Single substitutions in a minibinder against a DUF4364 protein

The target was a DUF4364 domain-containing protein from Lachnospiraceae.

Target sequence: MTGKAFLMSQQLKTLYKLMTMYTLSRVDFALTNRQITNLFLDLGYTNYFNVQYALGDLVDAGLVHEEAYPDYRYYALTQSGQESIDALRSTLSASIRADIDDYLKKNRLEFREAVSSRTEYYKTTEGDWAVRCRVMEHTTALIDLTLIVPNETQAKVVAHEWKENCQEVYALIIRKLTQPDHIDRIVEEENP

Starting binder sequence: MLDKPFDEFTNEELEAYNEELTILYKKAKKNKSGEELDKIARQYFETLERMLKVYEKREKEAEQ

Predicted complex (target, then binder):
């Protein structure tokens, strides 16, 4: 009866919070509730309820930031959360860290595809070119921006680069507009 | 017939249903893909969220 075991141990609750923070520290973009939950389910560590309790506790403690939209919730470490997992990562066993790292490596294309890119370009009435770049989560546009460029060749380049980099661009925009000091800190951590 | 709202479930029933739905969802992830899997995933997460809200409300009331 796995349901009754879910609430037996404070050690398990602490473990799930550490695993969640570790997971968020290993990517350079926000993760959805579904992505985090699926990691725990696929690795076989716990269930939906316990993941939600861990996320809720981390948000309440100010270690994780939750950004809620009508259909989705996104999670990223706060500065305090990053400092906490940096100090505490050695308390996670090497095998658990390896499980998470392997999962993220194997599923990186799926993580990128869960946040899909849309792009289109067209000539403006003034003779320039417009490139509309969107990041979609299902039917919701998380970002919808338009870039003006002088010619069709540049429009094609922008569209191609958006397709390849949209998740990283999205993460940078969110960090700059909500937590601008985090971008400077990530660069200073010297992870080329 | 098991056709009652979640607020009529006991906590034990909610936890058991959580496990049952999770088993079915894990099978769907192995055997299905694309739009069919996306629909099943949406239903899973929405259902579990509703169940969790009932469970959490009861825990708060029990602590008071």

Nothing here was measured: the structures and binding outcomes are all computed predictions.

The first variant carried K26E in the binder's first helix, where the lysine had rested against target L41 and hydrogen-bonded to its backbone. The change was predicted to hurt binding badly. No reliable bound pose emerged, so there were no new contacts to inspect. Glutamate cannot donate the lysine's hydrogen bond, and its charge may also have been repelled by nearby target D42. The starting design remained the baseline.

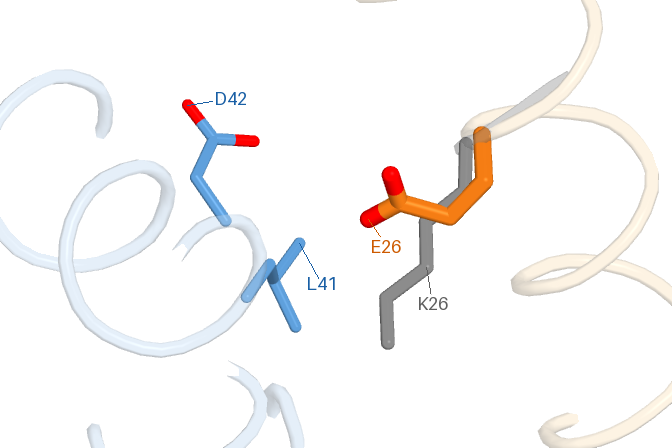
K26E laid onto the earlier design's pose, with the old side chain in gray, the new one in orange, and target L41 and D42 in blue. Here and below, any dashes link polar atoms that lie close in one sampled model; the text goes by what most predictions agree on, which may be fewer bonds.

R42D reversed a charge in the binder's second helix, where the arginine had only grazed target R34. The substitution greatly enhanced predicted affinity and became part of the baseline. The aspartate formed a salt bridge with target R34. The gain could have come from that pairing or simply from removing a positive charge that had faced another.

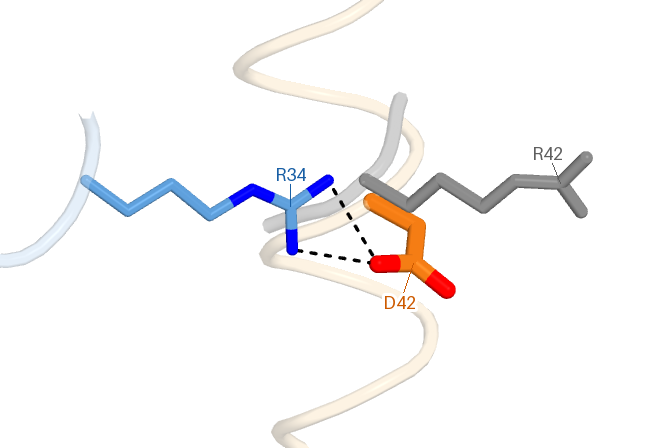
R42D on the binder, shown with target R34.

K26L returned to the binder lysine that hydrogen-bonded to the backbone of target L41. This variant was predicted to bind more tightly than the baseline and was carried forward. Leucine gave up the hydrogen bond and packed against target L41, which suggested that a well-fitting nonpolar contact was worth more here than the polar one.

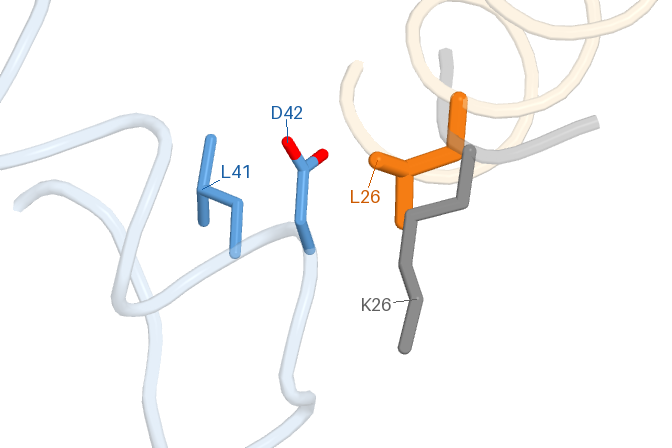
K26L beside target L41 and D42.

F45Q replaced a second-helix phenylalanine that had nestled among target R34, T37 and Y48. Predicted affinity fell far below the baseline, so the phenylalanine stayed. Glutamine hydrogen-bonded to target R34, but the pose shifted: binder L52 lost contact with target Y48, while binder N18 picked up target F49. The broad aromatic ring probably helped seat the helix in a way that a flexible amide could not.

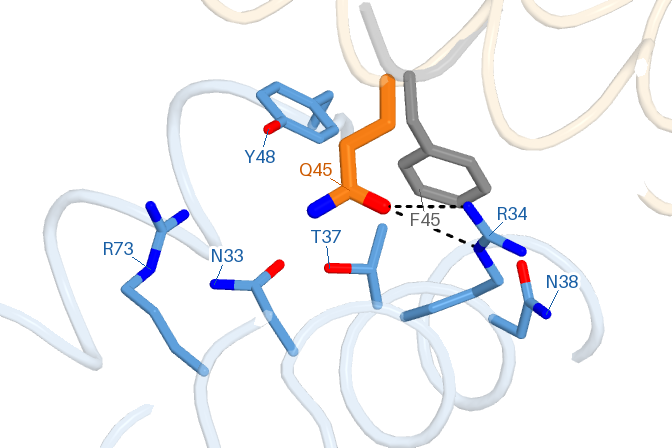
F45Q among target residues including R34, T37 and Y48.

Y25R changed a first-helix tyrosine that had hydrogen-bonded to target N38 and lain against both N38 and L41. In the model, it proved strongly unfavorable to binding and was dropped. Arginine kept the hydrogen bond and the L41 contact, and even added a salt bridge to target D42. However, the binder moved, separating its L26 from target L41 and its Y55 from target F49, and breaking the hydrogen bond from its K29 to target N38. The new salt bridge apparently could not pay for that wider disruption.

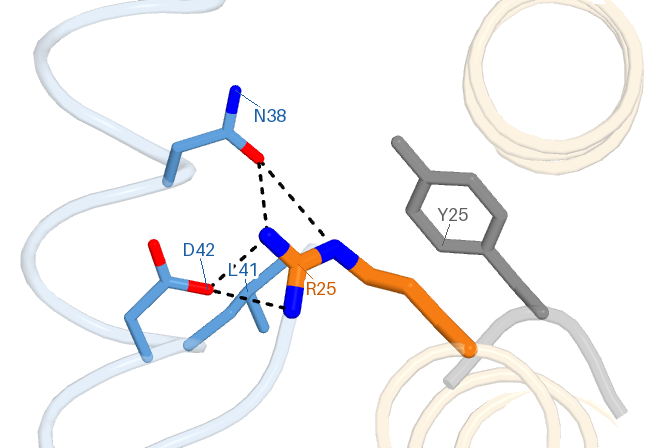
Y25R with target N38, L41 and D42.

E49I put a branched hydrocarbon in the second helix in place of a glutamate that had formed a salt bridge with target R73. The change hurt computed binding severely, and the glutamate was kept. Isoleucine only brushed target Y48. Elsewhere, binder N18 reached target F49, and binder Y55 switched from target F49 to F6. The likeliest cost was the loss of a charge pair with almost no local packing in return.

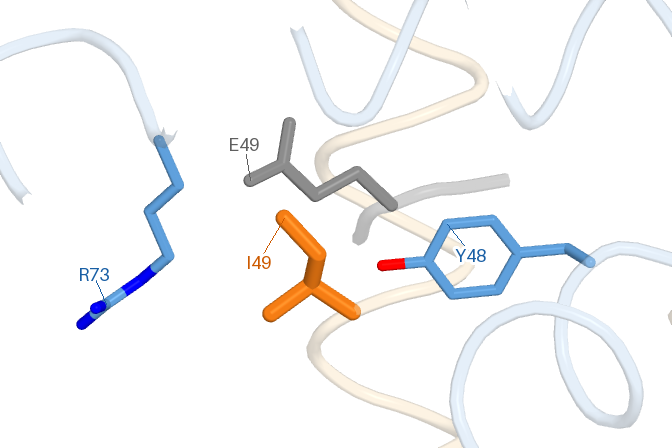
E49I near target Y48 and R73.

K29L removed a first-helix lysine that had hydrogen-bonded to target N38 and paired with the negative charge of target D42. The substitution sharply reduced predicted affinity and was not retained. Leucine made only glancing contact with target N38, although binder Y55 gained a contact with target F6. The same swap had helped at binder position 26, but here the partners were polar side chains that presumably needed the lysine's charged amino group.

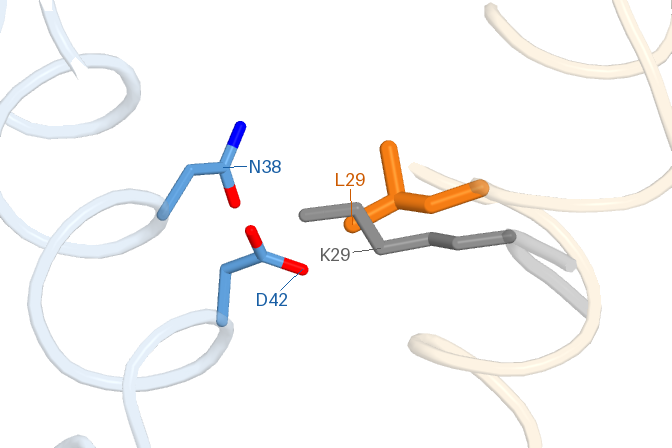
K29L alongside target N38 and D42.

L52F enlarged a second-helix residue already surrounded by target Y48, F49, Q52 and Y53. The variant was modelled as binding more tightly and became the baseline. Phenylalanine touched the same neighbors, and binder N18 gained contact with target F49. The larger ring probably filled this aromatic-rich patch more completely than leucine had.

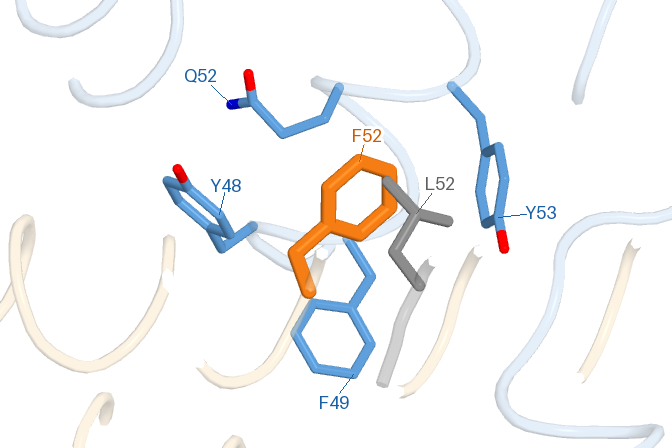
L52F among target Y48, F49, Q52 and Y53.

E15I altered a first-helix glutamate that had leaned on target F6. Predicted affinity stayed about level, so the baseline did not change. Isoleucine touched target G3 as well as F6, while binder N18 lost its contact with target F49. The gain and loss may have cancelled, or this position may have contributed little through packing.

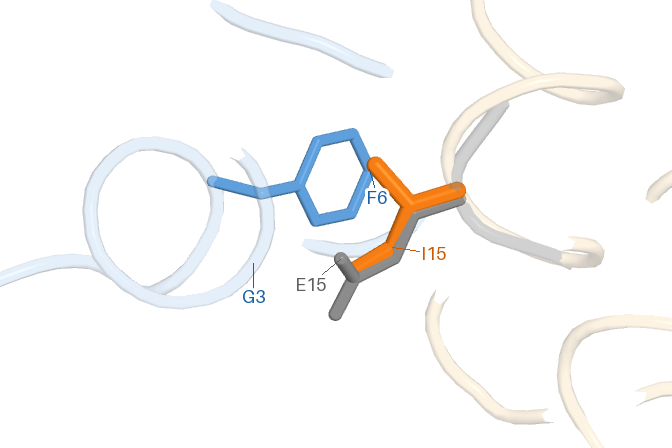
E15I with target G3 and F6, the old binder laid onto the new pose.

E15R gave the opposite charge to that same glutamate resting on target F6. It appeared unfavorable to binding in the prediction and was set aside. Arginine scarcely reached target F49. Binder N18 and E19 both came away from target F6, and binder Y55 traded target L7 for Y53. Since isoleucine had been tolerated, losing the negative charge was unlikely to be the problem. More plausibly, the long, positive side chain unsettled the packing around target F6.

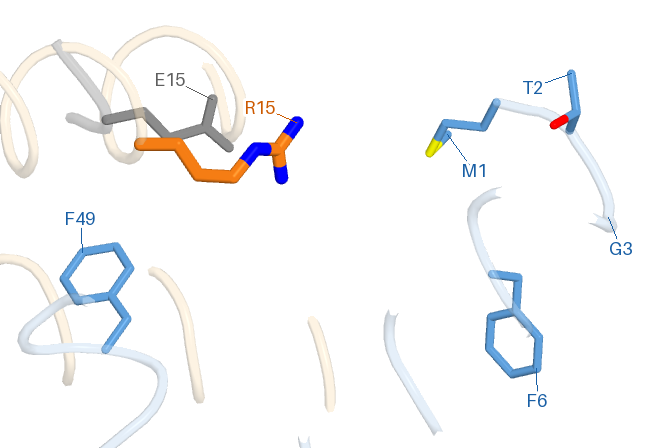
E15R near target residues including G3, F6 and F49.

D42N neutralized the binder aspartate that had formed a salt bridge with target R34. The change was roughly neutral for predicted binding, and the baseline kept aspartate. Asparagine hydrogen-bonded to target R34, while binder E15, N18 and E19 lost contact with target F6. The salt bridge therefore looked dispensable. Much of the earlier R42D gain probably came from replacing arginine with a short polar residue compatible with the target's positive charge.

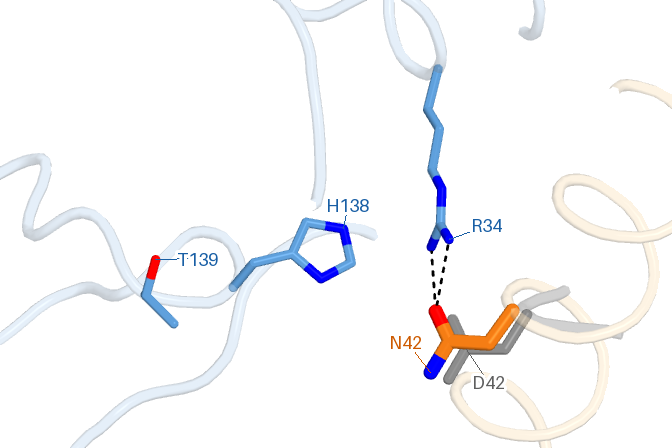
D42N on the binder, shown with target R34, H138 and T139.

D38Y replaced a second-helix aspartate that had touched H138 in a target loop. The substitution left computed affinity essentially unchanged and was not adopted. Tyrosine found no consistent partner on the target, suggesting that the original loop contact had been worth little.

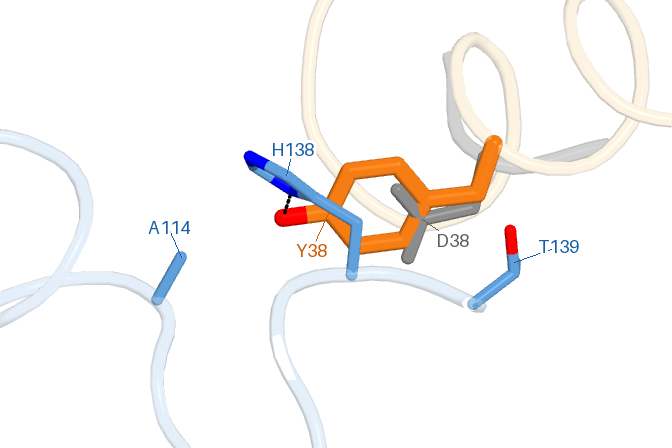
D38Y with target A114, H138 and T139.

E19W introduced a bulky ring in the first helix, where glutamate had lain against target F6. This variant was predicted to bind less tightly than the baseline, so the glutamate stayed. Tryptophan made no lasting contact with the target, although binder E59 gained packing and a hydrogen bond with target Y53. The ring may have been too large to settle where the slimmer glutamate had fitted.

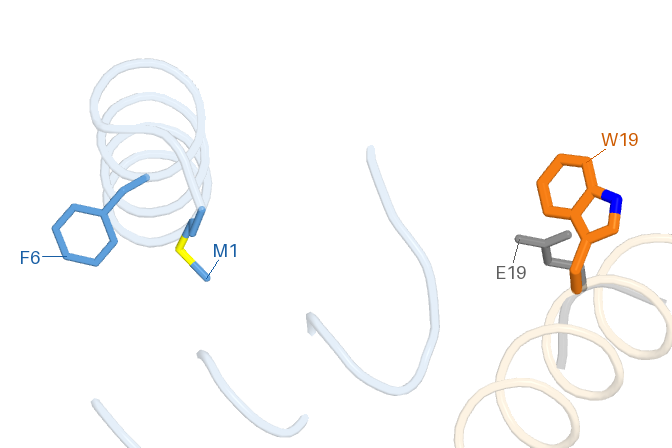
E19W with target M1 and F6.

L26F exchanged the binder leucine packed against target L41 for an aromatic residue. Predicted affinity dropped relative to the baseline, and leucine was retained. Phenylalanine still touched target L41, so the contacts alone did not explain the loss. One possibility was that a compact aliphatic side chain matched this surface better than a larger, flat ring.

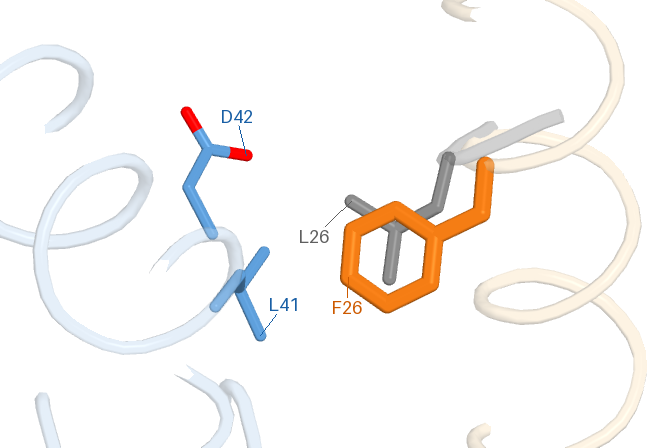
L26F beside target L41 and D42.

L48Q put a polar residue in the second helix, where leucine had contacted target Y48 and F49. It seemed inconsequential for modelled binding, and the baseline stood. Glutamine stayed against target Y48 but no longer reached F49. Its methylene groups may have supplied enough packing, with binder M51 and F52 still covering target F49.

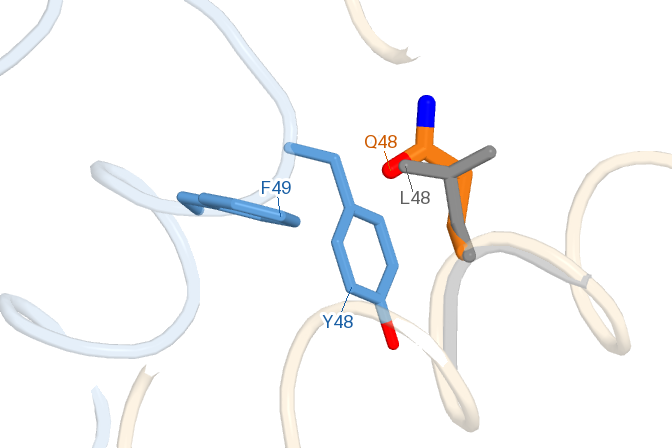
L48Q with target Y48 and F49, the old binder laid onto the new pose.

The best design in the series combined K26L, R42D and L52F. It was predicted to bind far better than the starting design, and its interface was modelled with confidence.

Final binder sequence: MLDKPFDEFTNEELEAYNEELTILYLKAKKNKSGEELDKIADQYFETLERMFKVYEKREKEAEQ

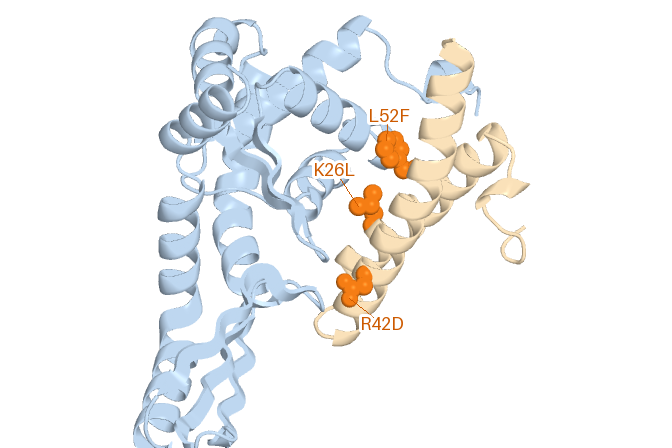
The whole final complex, with the target in pale blue, the binder in pale orange, and binder L26, D42 and F52 as orange spheres.

Taken together, the predictions favored aromatic packing supported by specific polar pairings. On the binder's second helix, that meant F45 against target R34, T37 and Y48, and F52 in the patch formed by target Y48, F49, Q52 and Y53. The target's arginines were best met by binder E49 opposite R73 and by a short polar residue, aspartate or asparagine, at binder position 42 opposite R34. On the first helix, the predictions favored Y25 across target N38 and L41, a moderately sized aliphatic residue at position 26 against target L41, and K29 reaching target N38 and D42.

Binder positions 38 and 48 tolerated the substitutions tried, and position 15 accepted isoleucine. The predictions argued against arginine at binder positions 15, 25 and 42, glutamate or phenylalanine at 26, and tryptophan at 19. They also weighed heavily against trading the ring of binder F45 for an amide, or the charges of binder K29 and E49 for hydrocarbon side chains.